The starting design was a 94-residue minibinder that lay across the β-sheet of its target, small ribosomal subunit protein bS6 from Erythrobacteraceae. Binding was never measured; all structures and outcomes here are computed predictions.

Target sequence: MAHYEHVFLARQDLSQAQVDALAASATEIIEANDGKVTKTETWGLKNLAYKIDRNRKAHFVMLNIEGPGSVVAELERQTRINEDVIRYMTIRMDEPEEGPSVMMRKNDRDRKKRSDREERS

Starting design: QFYESPEFRIALLTVFGDPEMREELKRLAREILSPKDADEIVRAFGSNTISLSALKRYRNAFEDLAEDLLKAKSKEEAKEALKRFVEALKKELQ

The two are predicted to dock like this:
Amino acid sequence: MAHYEHVFLARQDLSQAQVDALAASATEIIEANDGKVTKTETWGLKNLAYKIDRNRKAHFVMLNIEGPGSVVAELERQTRINEDVIRYMTIRMDEPEEGPSVMMRKNDRDRKKRSDREERS
Amino acid sequence: QFYESPEFRIALLTVFGDPEMREELKRLAREILSPKDADEIVRAFGSNTISLSALKRYRNAFEDLAEDLLKAKSKEEAKEALKRFVEALKKELQ
């Protein structure tokens, strides 16, 4: 079993309900192929570096996946033909990530004065 | 972790989610790096799946790439960012 982080970008003109349906569909594929989704994060509509397939923005969705490498191969195969997804990529993790990602925990600089005191150890 | 930032994600997806940009990376790697180093870079970064260890090994180059791609306003500027990325990889491989 390995751990993966899969991020995909969906067309900017999708509703949030459609984006949620894409995440659910990806989860179904993963679960049908001996995988498990351990975390789902929607990062929202964000600007792209340049226009892709007539999109200036895209919906970012992240899935943490636990399973055999074949789960990612099948997910990517089905994602490649999905017209609502304009980009995707996967990072293979060497160690499991614990807790919420930096994206979900990000705070203003004001909170940083406390982080100077909150040691990592 | 550095790879979790929005800037880094956008940079990775801009390049490694786009077959045309992956072909440009391959061309630049062959032009700038030794044949062996070019093969290694193409194997590490030529697909939609990248290992975390590869990202960590070249962290500074990936961070600079992310910054450059966020400023790019055209595919040509993104390709120039790729060239600087490959030049940075060359230094890391020395």

The binder's first helix supplied much of the interface. Its L13 sat among target L9, F60, R87, Y88 and M89, while binder I10, L12 and T14 met target F60, M89 and Y50, respectively. Salt bridges joined binder R9 to target E5 and binder D18 to target R87. Further along, binder N48, I50 and L52 formed backbone hydrogen bonds with the target strand carrying T90 and R92.

Every substitution was made in the binder, and each candidate was compared with the running best, initially the starting design.

## Candidate 1: G17E

G17E reduced predicted binding. The glycine, in the first helix, had only grazed target R87 and Y88, and the glutamate could not be placed reliably. There may be little room for a side chain here.

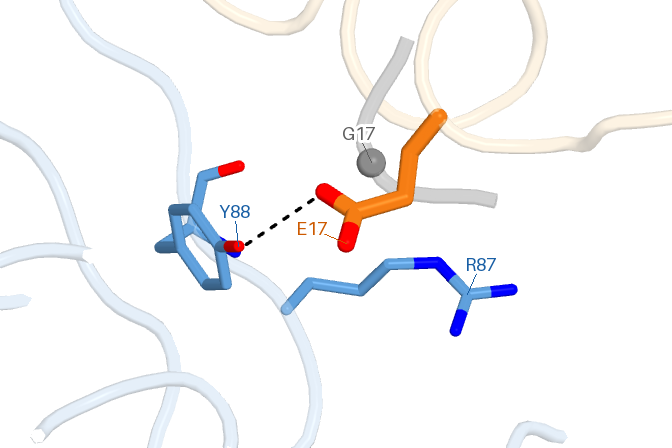
G17E near target R87 and Y88, with the old residue gray, the new one orange and target residues blue. In every panel, a dashed line is a polar contact in that particular model; the discussion ignores those that don't recur across predictions.

## Candidate 2: I10F

With I10F, predicted binding was essentially unchanged. Phenylalanine kept the contact with target F60 and reached target loop residues L48 and A49, while binder L13 lost target R87. The broader hydrophobic footprint brought no net gain.

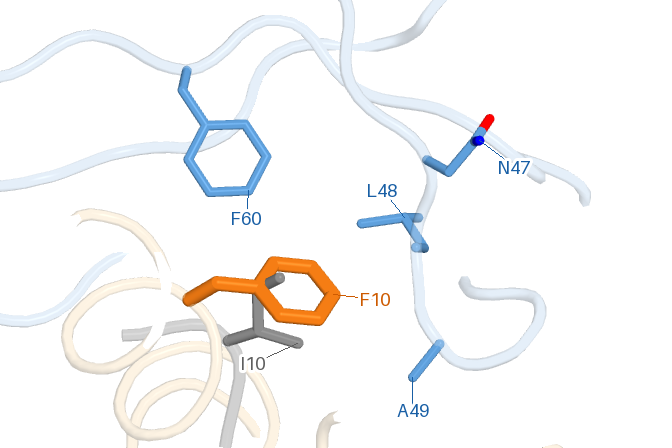
I10F beside target N47, L48, A49 and F60.

## Candidate 3: T14E

T14E made little difference to predicted binding. Threonine had rested against target Y50; glutamate instead lay against target A49 and hydrogen-bonded to its backbone, while its own backbone bonded to Y50. One grip on this loop apparently replaced another.

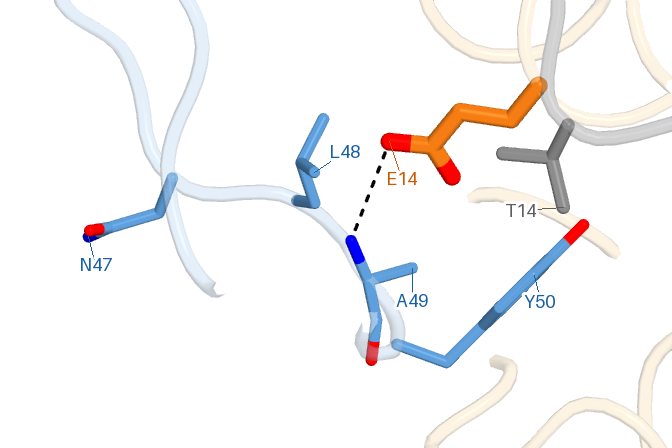
T14E alongside target N47, L48, A49 and Y50.

## Candidate 4: E4D

Predicted binding stayed about the same with E4D. The shorter loop residue lost its packing and hydrogen bond to target V102 and remained near the like charge of target E97. New contacts, including a salt bridge from binder R9 to E97, may have compensated.

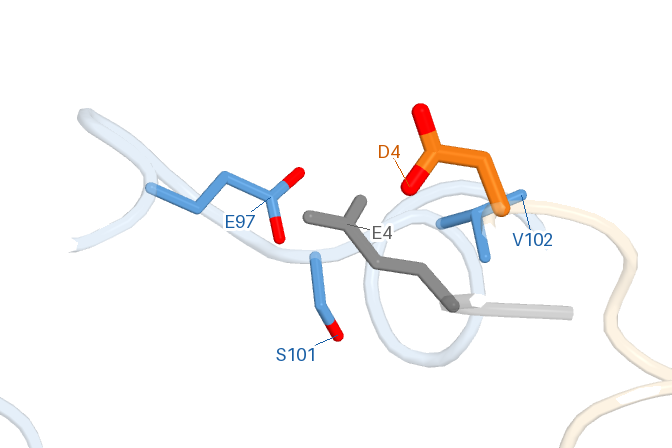
E4D with target E97, S101 and V102.

## Candidate 5: N48V

N48V was a comparable predicted binder. Valine gave up asparagine's hydrogen bond to the target Y88 backbone but nestled against target E76, Y88 and M89. The backbone bond to target T90 survived, suggesting that the side-chain amide was dispensable.

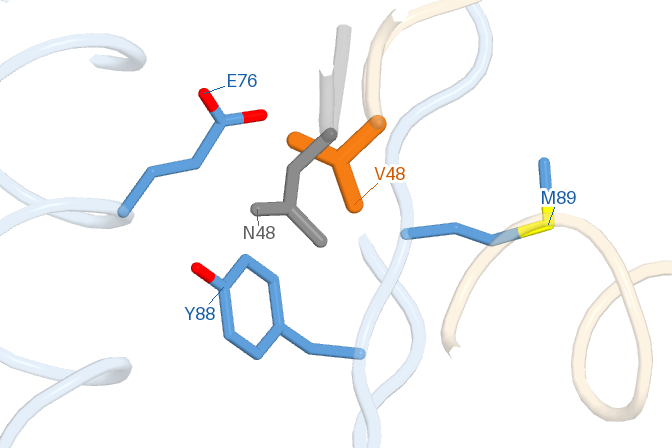
N48V among target E76, Y88 and M89.

## Candidate 6: I10A+L69F

I10A+L69F left predicted binding about level. Even alanine at position 10 reached target F60, and position 69, in the fifth helix, only brushed target A49 with either side chain.

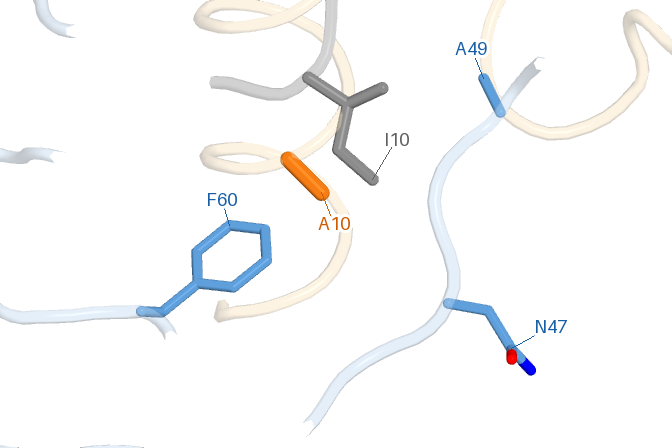
I10A near target N47, A49 and F60.

## Candidate 7: S51R+S74E

Together, S51R+S74E had no clear effect on predicted binding. Where serine had made scant contact, R51 lay along target R92 and formed a salt bridge with target D94. Repulsion between the arginines may have cancelled the benefit. Binder position 74 stayed at the fringe of target Y50.

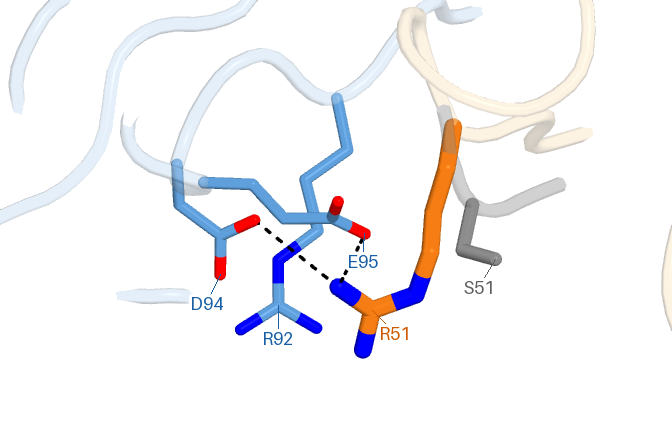
S51R next to target R92, D94 and E95.

## Candidate 8: I10Y

I10Y was predicted neither to boost nor to diminish binding. Tyrosine retained target F60, added target L48 and A49, and hydrogen-bonded to the A49 backbone. As with phenylalanine, reaching this loop seemed to offer little.

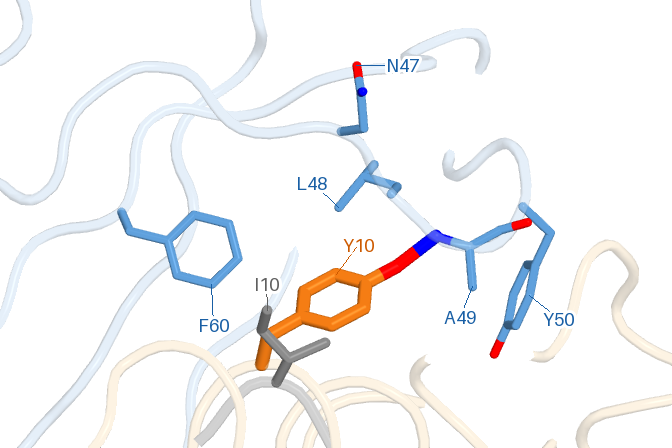
I10Y with target L48, A49, Y50 and F60, the old binder overlaid on the new pose.

## Candidate 9: L69F

L69F alone left predicted binding roughly unchanged. Leucine's marginal touch on target A49 disappeared, and phenylalanine found no lasting partner on the target. The starting design remained the running best.

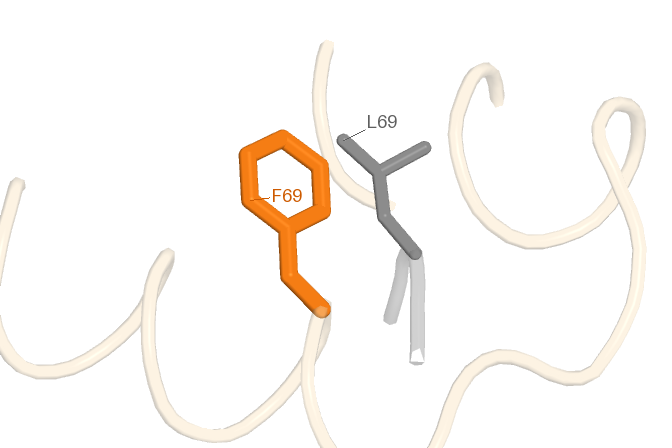
L69F, with no target residue close enough to draw.

## Candidate 10: I10L+L13V

I10L+L13V improved predicted binding and became the running best. Binder L10 kept target F60 and added target L9. Binder V13 let go of F60 and picked up target V7, retaining L9, R87, Y88 and M89. Binder R9 also settled against its salt-bridge partner, target E5.

The two positions lie about a helical turn apart, so the smaller valine and reshaped neighbor may have fitted the hydrophobic sheet better together. Neither was tested alone.

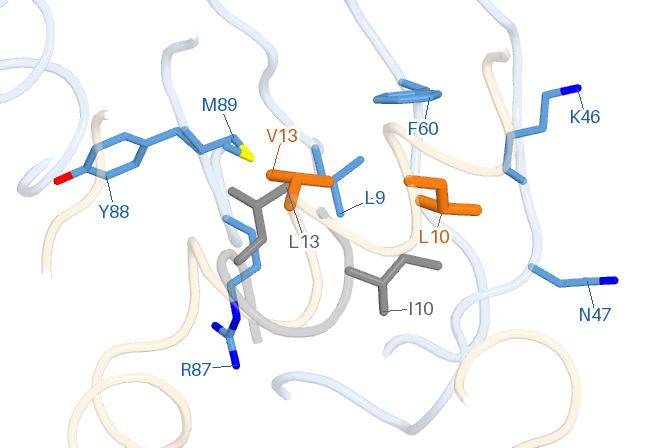
I10L+L13V against target L9, F60, R87, Y88 and M89.

## Candidate 11: K56H

Adding K56H did not appreciably alter predicted binding. Neither lysine nor histidine at this fourth-helix position engaged the target consistently. A hydrogen bond appeared between binder S53 and target D94, without evident benefit.

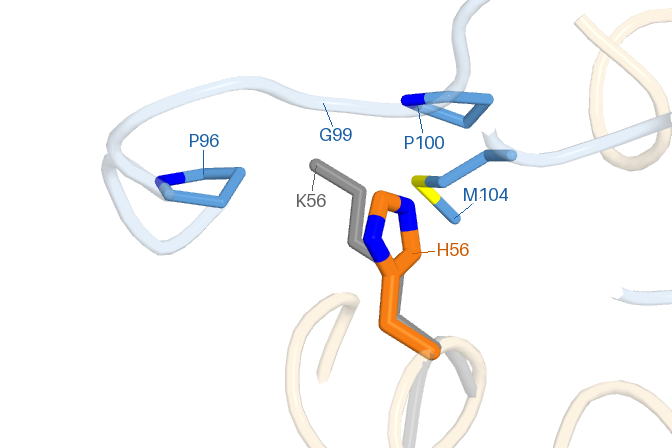
K56H near target P96, G99, P100 and M104, the old binder overlaid on the new pose.

## Candidate 12: V13L+L69F

V13L+L69F was a poorer predicted binder. The restored leucine kept target V7, L9, Y88 and M89 but lost R87, and binder R9 no longer pressed against target E5. Binder F69 only skimmed target A49 and Y50. Since L69F had been neutral in the starting design, the extra bulk at position 13 was the likelier cause.

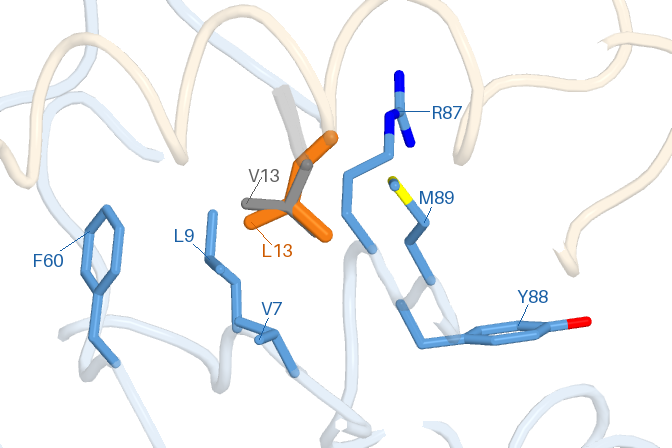
V13L among target V7, L9, F60, R87, Y88 and M89.

## Candidate 13: L55I

L55I was predicted to boost binding and was carried forward with I10L+L13V. Both side chains met target I91 from the fourth helix, but the pose shifted: binder L10 gained target K46 and binder R9 lost target W43. Branching nearer the backbone may have seated the helix better, though the contacts did not establish this.

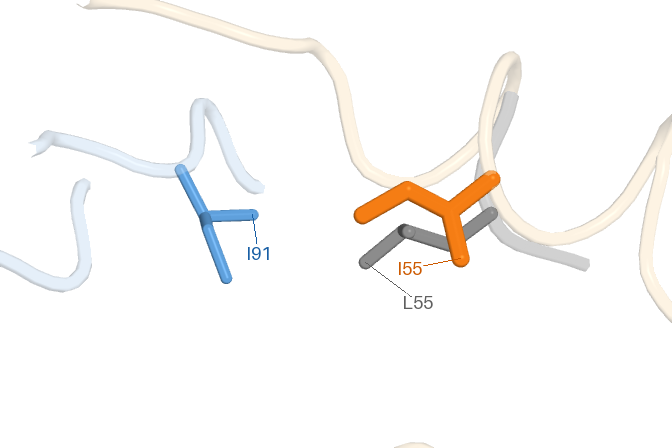
L55I against target I91.

## Candidate 14: L12Y

Predicted binding was reduced by L12Y. Tyrosine kept target M89 and extended to target I91, but the binder moved. Its V13 lost target Y88, and its R9 lost packing against target E5. The ring may have been too bulky to leave the first helix well seated.

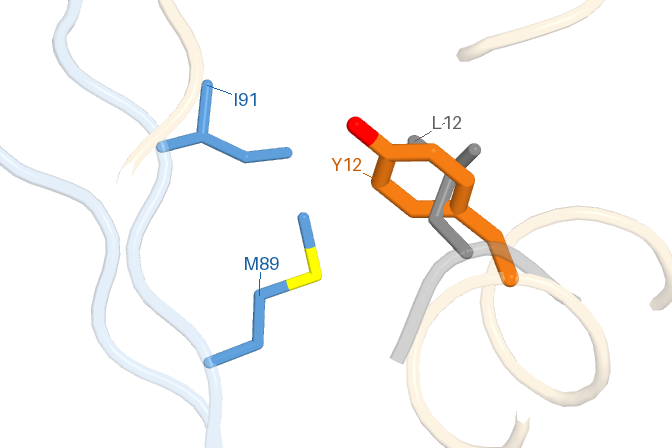
L12Y with target M89 and I91, the old binder overlaid on the new pose.

## Candidate 15: T14I

T14I gave a poorer predicted binder. Isoleucine touched target I52 as well as Y50, but the pose shifted, and hydrogen bonds to Y50 from the position 14 backbone and binder D18 were lost. Binder L10 also left target K46. Given that glutamate had been tolerated, this position may prefer a polar residue.

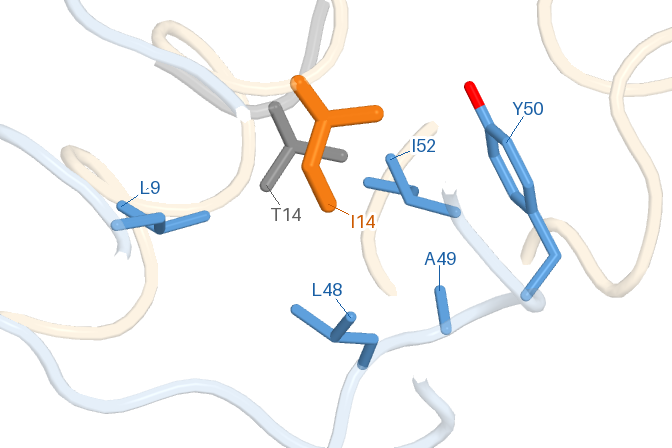
T14I beside target L9, L48, A49, Y50 and I52.

## Candidate 16: L69V

With L69V, predicted binding improved, and the substitution joined the running best. Valine, like leucine, scarcely reached target A49. The pose shifted and binder R9 regained target W43, while the target Y50 hydrogen bonds and K46 contact lost with T14I were lost here too. Those losses therefore cannot by themselves explain either result, and valine's effect was probably indirect.

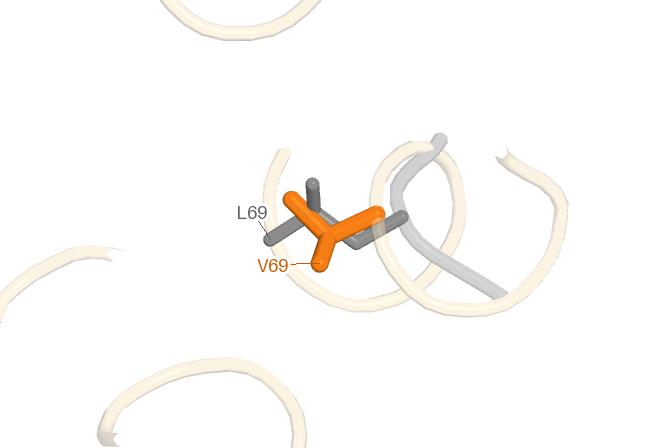
L69V, the old binder overlaid on the new pose, with no target residue near enough to draw.

## Candidate 17: F2W+I55V

F2W+I55V was predicted to diminish binding. Position 2 had no stable contact with the target before or after, whereas the shorter valine at 55 no longer reached target I91. That gap is a plausible cause, although the substitutions were not separated.

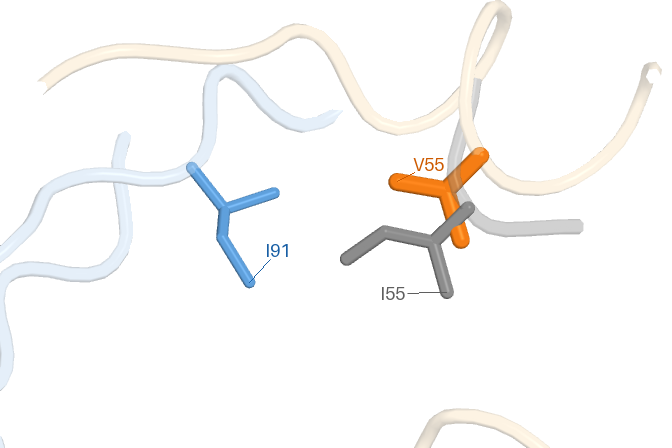
I55V near target I91.

## Candidate 18: L52V

Predicted binding held about steady with L52V. Valine preserved the backbone bond to target R92 and the contact with M93, trading target I91 for D94. Binder Y3 also reached target M93. The backbone pairing may have mattered more than side-chain size.

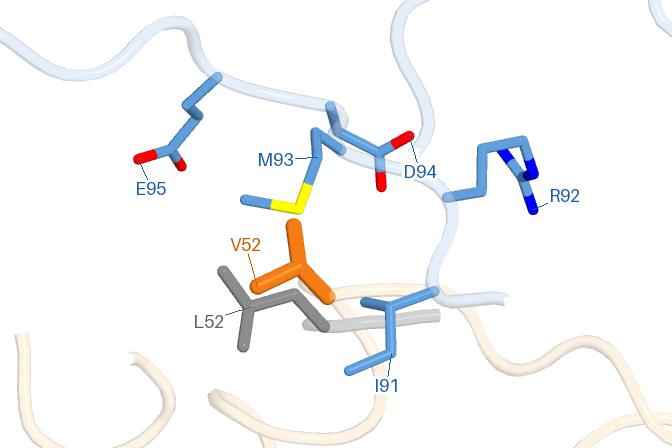
L52V along target I91, R92, M93, D94 and E95.

## Candidate 19: D18L+N48M

D18L+N48M sharply reduced predicted binding. Leucine still touched target R87 but could not form the salt bridge. Methionine lay against target E76 and Y88, without the hydrogen bonds to the Y88 and T90 backbones. Binder L10 and V13 also lost target L9 and V7, respectively. Hydrophobic contact apparently could not replace the polar anchors, but each substitution's share is unknown.

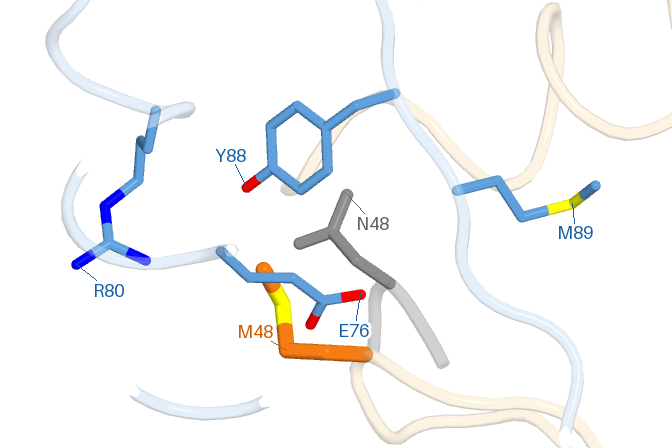
N48M among target E76, R80, Y88 and M89.

## The final design

The best design overall was candidate 16, carrying I10L+L13V+L55I+L69V. It was a far better predicted binder than the starting design, with a confidently modelled interface.

Final sequence: QFYESPEFRLALVTVFGDPEMREELKRLAREILSPKDADEIVRAFGSNTISLSAIKRYRNAFEDLAEDVLKAKSKEEAKEALKRFVEALKKELQ

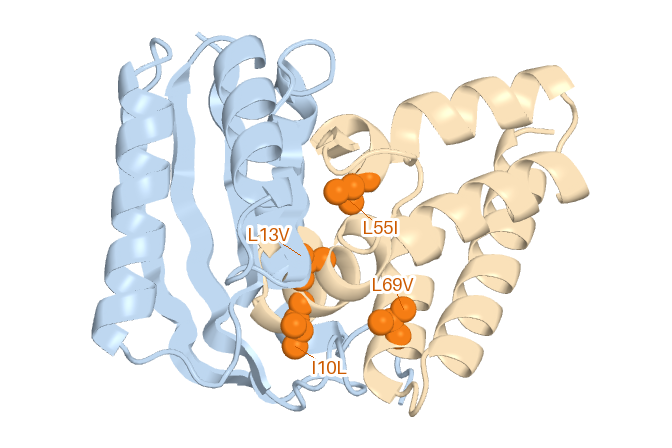
The final complex, with the target pale blue, the binder pale orange and the substituted side chains as orange spheres.

## What this target wants from a binder

The predictions favored compact aliphatic side chains against the target's sheet: binder L10 and V13 together over target V7, L9, F60 and M89, binder L12 on target M89, and binder I55 on target I91. Valine was also preferred at binder position 69, for reasons the contacts left unclear.

Around this core, the favored designs kept salt bridges from binder R9 to target E5 and binder D18 to target R87, a polar residue at 14 beside target Y50, and backbone pairing from binder positions 48, 50 and 52 to target T90 and R92. Valine was tolerated at 48 or 52, where it preserved that pairing.

The predictions argued against glutamate at binder position 17, tyrosine at 12 and isoleucine at 14. Paired substitutions also cautioned against enlarging V13, shortening I55, or making both 18 and 48 hydrophobic. Extra contacts from larger side chains, such as aromatics at 10, did not by themselves improve predicted binding.